The target is an ATPase from Fodinibius.

Target sequence: MKNIDSHFKQERSRIYDDQKHNAYRTTKKHPDPTICPVCGALYTNGRWTWEDLPEEASRVICPACRRTRDNYPAGIIELRGSFFDIHRTEIMNRVQHIKDLEISEHPLERFIRISEKKEKTTITTTGIHLARRIGDSLVKSYAGDLSYNYDDEHLIRVFWQRDL

Starting binder: GLDPEEMYARRAAALGIPVTDELREMIRDVEEEGTEEERRAFRAVLAAAIRRRRAERMVALFEELAERGLSLDEIIRRLREAFQ

Folding the sequences together gives this model.
Amino acid sequence: MKNIDSHFKQERSRIYDDQKHNAYRTTKKHPDPTICPVCGALYTNGRWTWEDLPEEASRVICPACRRTRDNYPAGIIELRGSFFDIHRTEIMNRVQHIKDLEISEHPLERFIRISEKKEKTTITTTGIHLARRIGDSLVKSYAGDLSYNYDDEHLIRVFWQRDL
Amino acid sequence: GLDPEEMYARRAAALGIPVTDELREMIRDVEEEGTEEERRAFRAVLAAAIRRRRAERMVALFEELAERGLSLDEIIRRLREAFQ
């Protein structure tokens, strides 16, 4: 995870350039309709959707695909603790379940990477809401300790830990 | 214009659904028919694929917990927490 953290700090330092930050905004307006050529998500009625494809559309790479390409997450989730270690499969199945629910309704909410290491599992996401939803779901299902930290650059860090 | 087969295949990939020759054939059939009913049927196929993947994960977790010697009642309880 150290290399990912260093990359994020470097990119955030450079992102005081409003133009780079604007490339990842989910609220940026596009022609109606616009399609993402990478994932097929459709921008119509002011939002990205999985609605049926039109005959013609403008082409813009969506914010989720841009973040994935650039490894520039909107959310970073850290999962730790001896309870997590023992129940890893169950908890990761819960995590995947929440991701499947979220991306079905909100095309821009996806995983970028999952890194499983001895002391922690780290998940990065293209959207803030998926990261928060996972944290909230884990506390609801498994208790433990949850904390959030929002960065100036609209990055959420979600920390969930439970020990036996 | 758009290549609908490729765009729908990329949607399936984004949703984590394997893009097989069979799936591409289904996409082509939907595009040839072009009706709203047929598009709804295709969306239902994608939803079913997600449910199938969830079911496969549930079976795998059941088998893991059973191998650890947990009782059926405890296994069911843990499956509910992981998948509800």

All structures and binding outcomes here come from prediction, and none has been measured.

## Candidate 1: R11Y

With R11Y, in binder helix 1, the modelled interface deteriorates sharply. R11 packs against target W50 and hydrogen-bonds to the backbone of C39, G40, W50 and E51. The candidate has no reliable pose, but a rigid tyrosine probably cannot reproduce arginine's reach and array of donors.

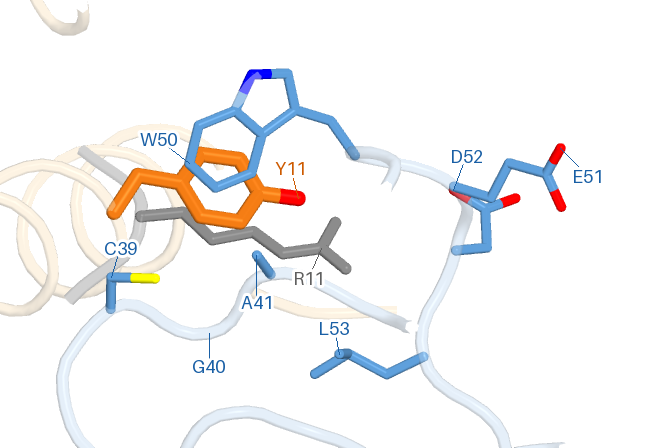
R11Y overlaid on the earlier pose near target C39, G40, W50 and E51, with the old side chain gray, the new one orange and target residues blue. Here and below, any dashes link polar atoms that lie close in one sampled model; the text goes by what most predictions agree on, which may be fewer bonds.

## Candidate 2: R39L

The modelled interface deteriorates markedly with R39L, in helix 3. Arginine lies against target D52, whereas leucine finds no lasting contact. Removing a positive charge beside an acidic loop is the likely cost.

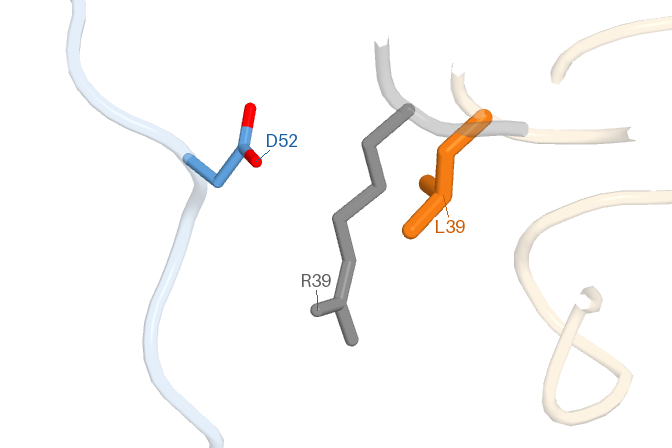
R39L with target D52.

## Candidate 3: R43Q

R43Q, a turn further along helix 3, makes the modelled interface deteriorate severely. R43 forms a salt bridge with target D52, which neutral glutamine cannot do. That loss may explain why no dependable pose emerges.

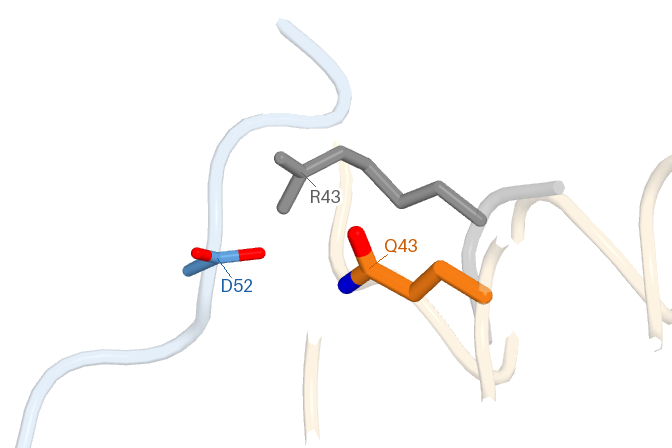
R43Q overlaid on the earlier pose, with target D52.

## Candidate 4: R57F

Under R57F, in helix 4, the modelled interface deteriorates greatly. R57 rests on target Q96 and pairs with D100, despite the like charge of K99 nearby. The candidate's placement is uncertain, but an uncharged ring presumably suits this polar surface poorly.

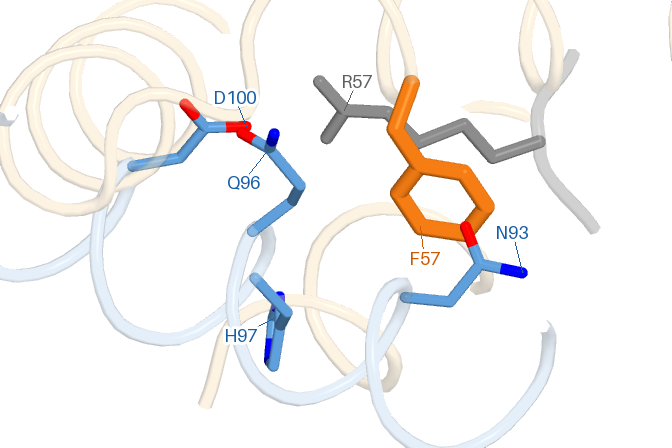
R57F overlaid on the earlier pose, with target N93, Q96, H97 and D100.

## Candidate 5: A44K

With A44K, in helix 3, the modelled interface improves, and this candidate becomes the incumbent. Alanine has no persistent contact, while lysine reaches target D52. The binder shifts: its R43 leaves D52 for a salt bridge with target E55, its A47 settles against D52, and its R51 meets target W50. Like-charge encounters of binder E36 with D52 and binder R53 with target K99 also disappear. The added charge plausibly complements the acidic loop, though the whole rearrangement may contribute.

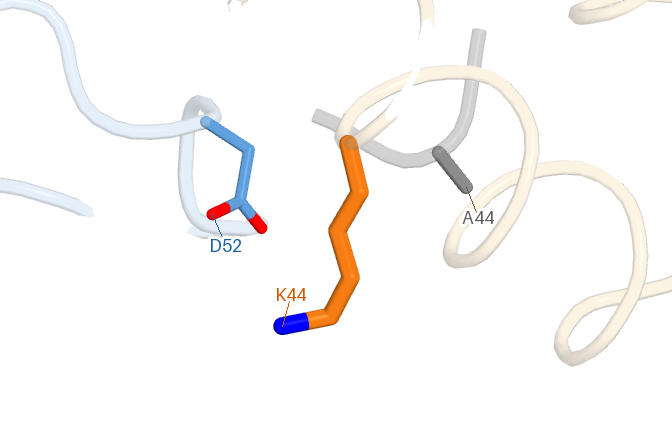
A44K with target D52, the old binder overlaid on the new pose.

## Candidate 6: L2V

The modelled interface deteriorates with L2V, in the binder's opening loop. Leucine packs on target I35, P54 and E55. Valine touches L53, E55 and E56 and gains a backbone hydrogen bond to E55, but the pose moves and binder K44 loses target D52. The shorter side chain seems unable to hold the hydrophobic patch at I35 and P54.

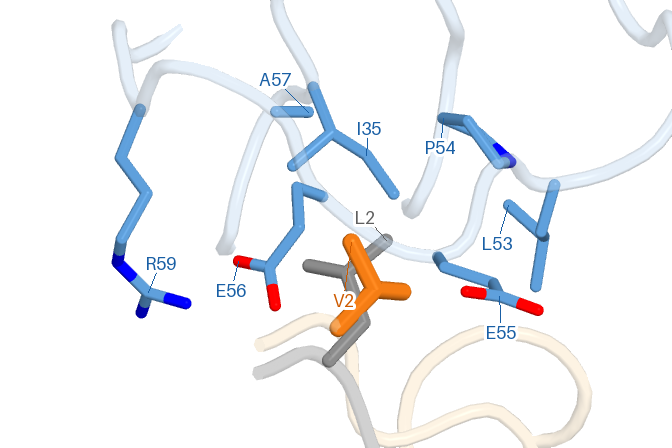
L2V with target I35, L53, P54, E55 and E56.

## Candidate 7: M7F

M7F, in helix 1, causes the modelled interface to deteriorate. Methionine fits against target I35, P37 and L53; phenylalanine trades P37 for G40. Binder Y8 and R11 lose their contacts with L53, while binder L2 and P4 pick it up. A flexible chain probably fits this uneven surface better than a ring.

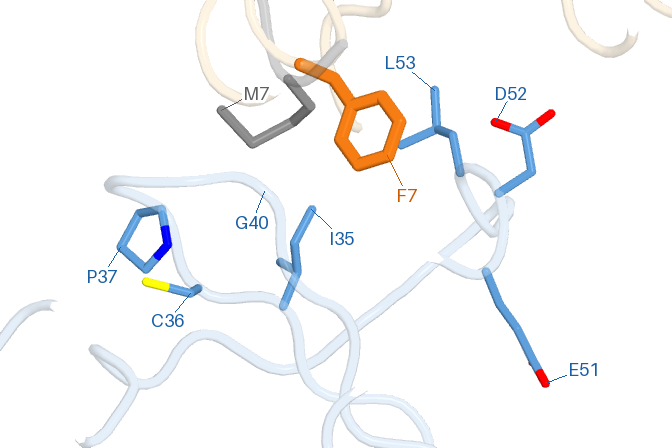
M7F with target I35, P37, G40 and L53.

## Candidate 8: R53N

With R53N, in the loop after helix 3, the modelled interface deteriorates. The incumbent's R53 packs on target D100, forms a salt bridge with it and hydrogen-bonds to its backbone. Asparagine keeps none of this, probably being too short as well as neutral. Binder R51 also loses its bonds to target S104 and E105.

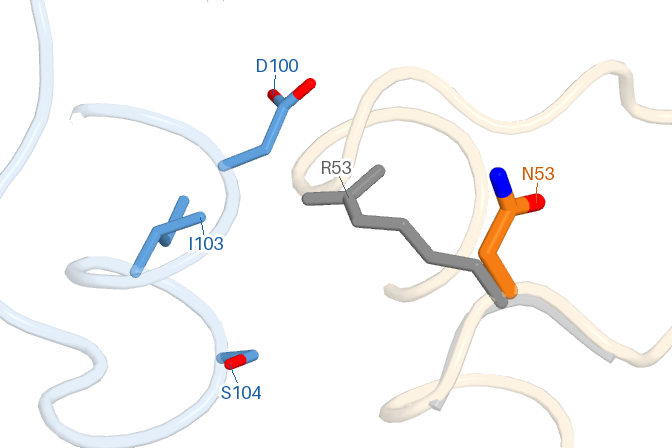
R53N with target D100, I103 and S104.

## Candidate 9: R53G

The modelled interface deteriorates under R53G. Without a side chain, the position loses target D100, and binder R51 gives up its hydrogen bond to target S104. A new bond from binder R43 to the backbone of target L53 apparently does not compensate.

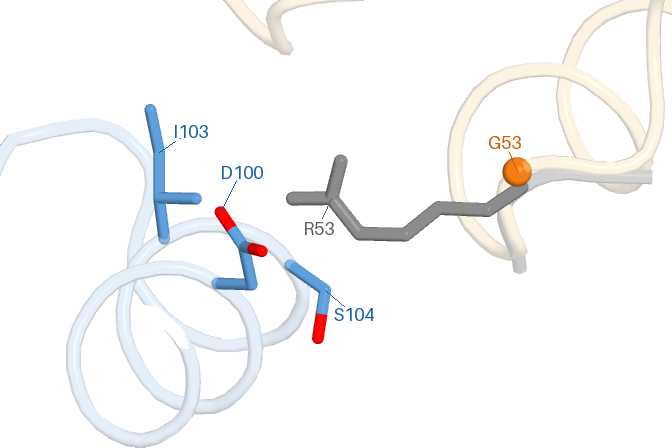
R53G with target D100, I103 and S104.

## Candidate 10: R53F

R53F makes the modelled interface deteriorate steeply. Phenylalanine finds no stable partner and the binder shifts. Its R57 takes over target D100, but its R43 and K44 lose target E55 and D52. Together, the replacements at position 53 suggest a need for positive charge with reach, which bulk cannot supply.

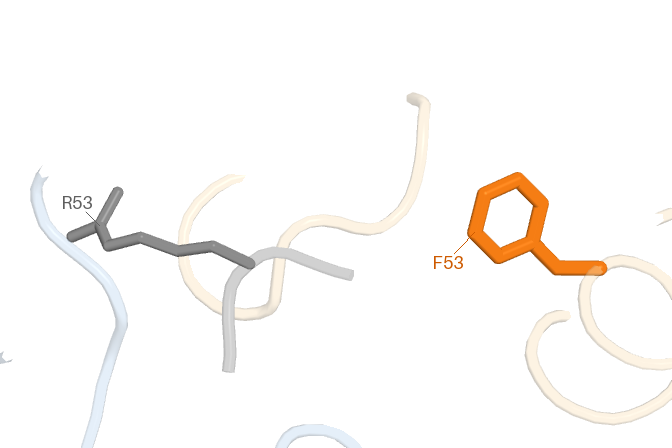
R53F, the old binder overlaid on the new pose, with no target residue near enough to draw.

## Candidate 11: R51W

With R51W, late in helix 3, the modelled interface deteriorates. R51 lies against target W50 and S104 and pairs with E105, whereas tryptophan makes no sustained contact. Binder R43, K44 and A47 lose their contacts with target E55 and D52, so R51 may help keep the helix seated.

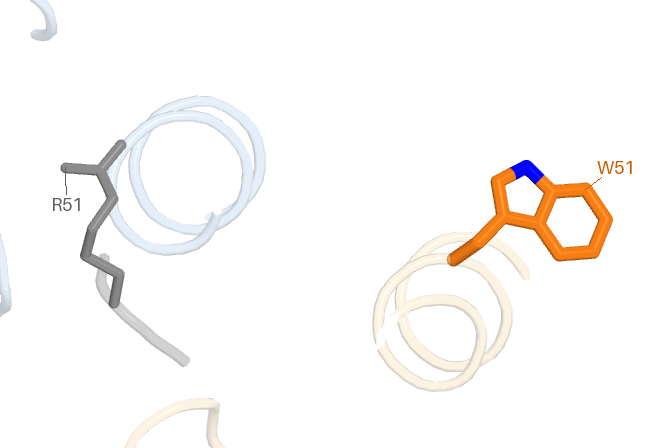
R51W, the old binder overlaid on the new pose, with no target residue near enough to draw.

## Candidate 12: L2N

The modelled interface deteriorates heavily with L2N. Asparagine only grazes target P54, E55 and R59, abandoning I35. The pose shifts, and binder R43, K44 and A47 again lose their hold on the acidic loop. Considered alongside valine, this suggests that position 2 needs both length and hydrophobicity.

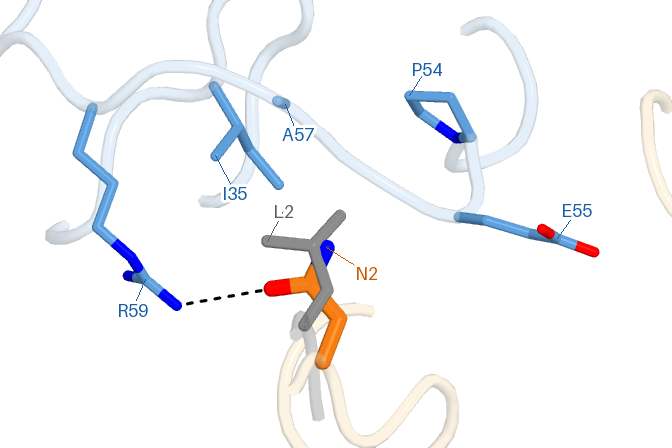
L2N with target I35, P54, E55 and R59.

## Candidate 13: Y8Q

Under Y8Q, in helix 1, the modelled interface improves, making this the new incumbent, with K44 retained. Tyrosine packs on target L53 and hydrogen-bonds to its backbone; glutamine keeps only the packing. Binder R43 now packs on L53 and bonds to that backbone, and binder R39 gains a salt bridge with target E55, although binder R51 loses its bridge to target E105. The slimmer side chain may make room for helix 3 to engage the loop.

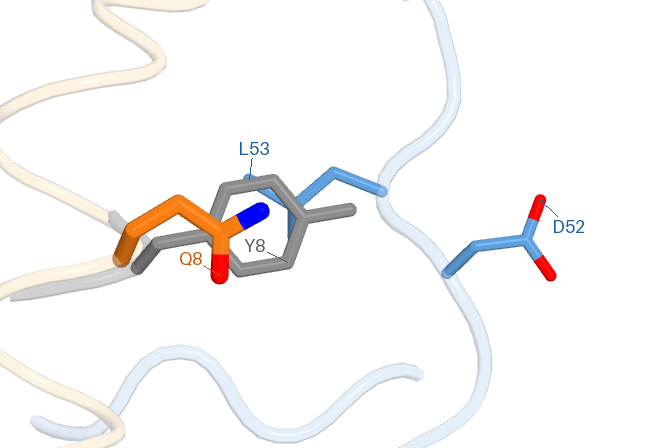
Y8Q with target D52 and L53.

## Candidate 14: A47R

A47R, in helix 3, leads the modelled interface to deteriorate drastically. Alanine sits against target D52, and arginine forms a salt bridge with it. However, binder R39 loses target E55, and binder R43 loses its packing on target L53 and its bond to the P54 backbone. The long side chain probably crowds a close fit, outweighing the favorable charge.

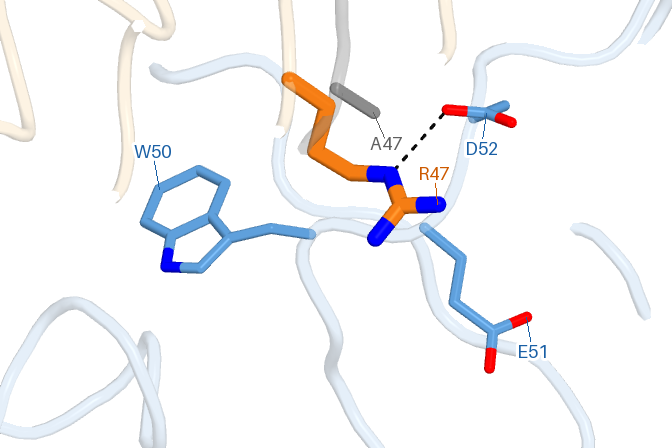
A47R with target W50, E51 and D52.

## Candidate 15: P4A

The modelled interface is essentially unchanged by P4A, early in helix 1. Proline and alanine alike merely brush target L53, and added packing of binder L2 on target E55 brings no clear benefit. The incumbent stays.

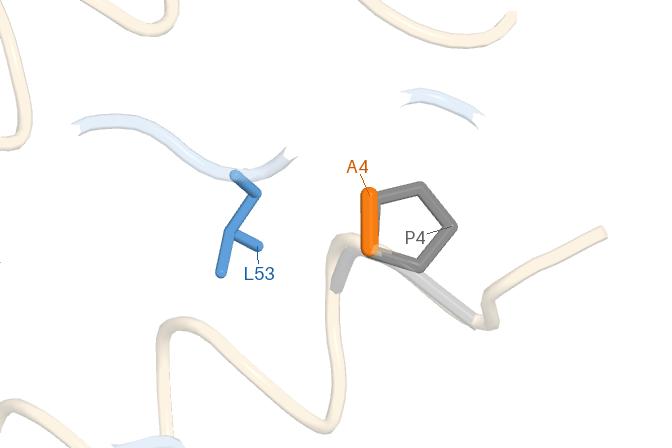
P4A with target L53.

## Candidate 16: D73E

With D73E, in helix 5, the modelled interface stays about the same, and the replacement is not kept. Neither residue makes regular contact with the target, and the charge is conserved.

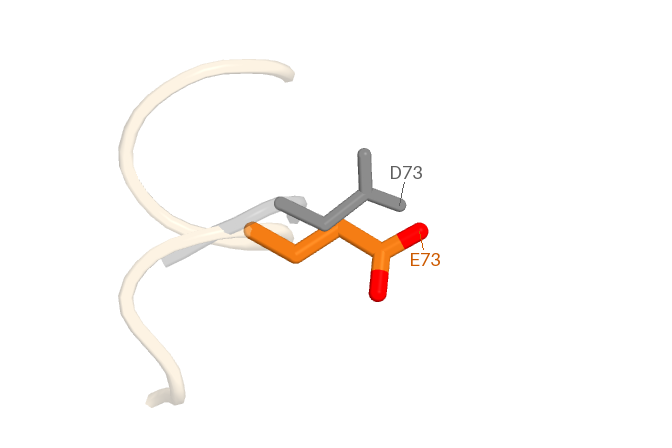
D73E, with no target residue near enough to draw.

## Candidate 17: R11K

R11K makes the modelled interface deteriorate sharply. Lysine preserves the packing on target W50 and the hydrogen bonds to C39, W50 and E51, but loses the bond to G40. Elsewhere, binder L2, Q8 and R39 lose target P54, L53 and E55, respectively. Since neither lysine nor tyrosine substitutes well, the site probably depends on arginine's broad guanidinium group, beyond charge or size alone.

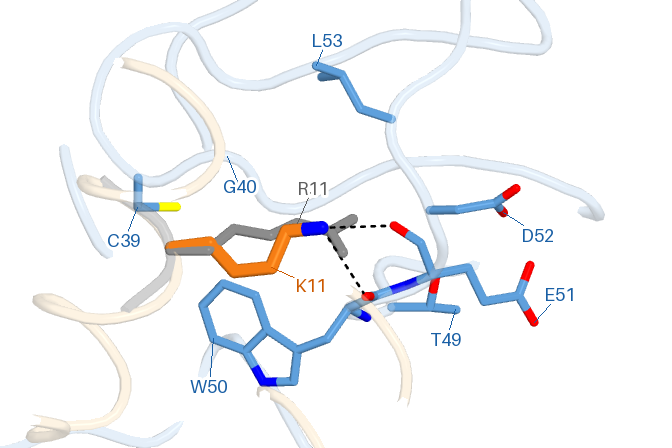
R11K with target C39, G40, W50 and E51.

## What the predictions favor

The best design overall is candidate 13, carrying A44K and Y8Q. Its interface is confidently predicted and improves on the starting model.

Final binder: GLDPEEMQARRAAALGIPVTDELREMIRDVEEEGTEEERRAFRKVLAAAIRRRRAERMVALFEELAERGLSLDEIIRRLREAFQ

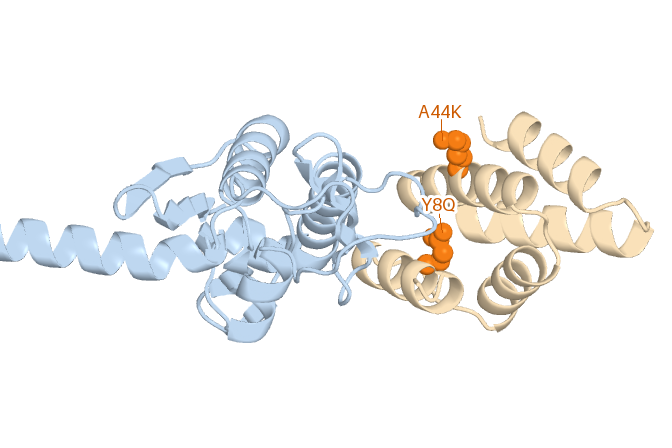
The final complex, with the target pale blue, the binder pale orange and the side chains that differ from the start as orange spheres.

Against target I35, P37, L53 and P54, the predictions favor hydrophobic side chains of the right shape: leucine at binder position 2 and methionine at 7, with glutamine preferred to tyrosine at 8. Binder position 11 calls for arginine, facing the backbone of target G40, W50 and E51. Binder R10 and L15 also make contact, around target P37 and W50 respectively, but are untested.

The acidic loop at target D52 and E55 favors long, positive side chains at binder positions 39, 43 and 44, alongside a small alanine at 47. Target D100 and S104 are best served by binder R53 and R51. Binder R57 matters in the starting pose, though it is not among the final contacts.

The models argue against aromatic replacements at binder positions 7, 11, 51, 53 and 57, against shortening L2, and against neutralizing the interface arginines. They also warn against adding a salt bridge at the expense of neighboring contacts, as at position 47.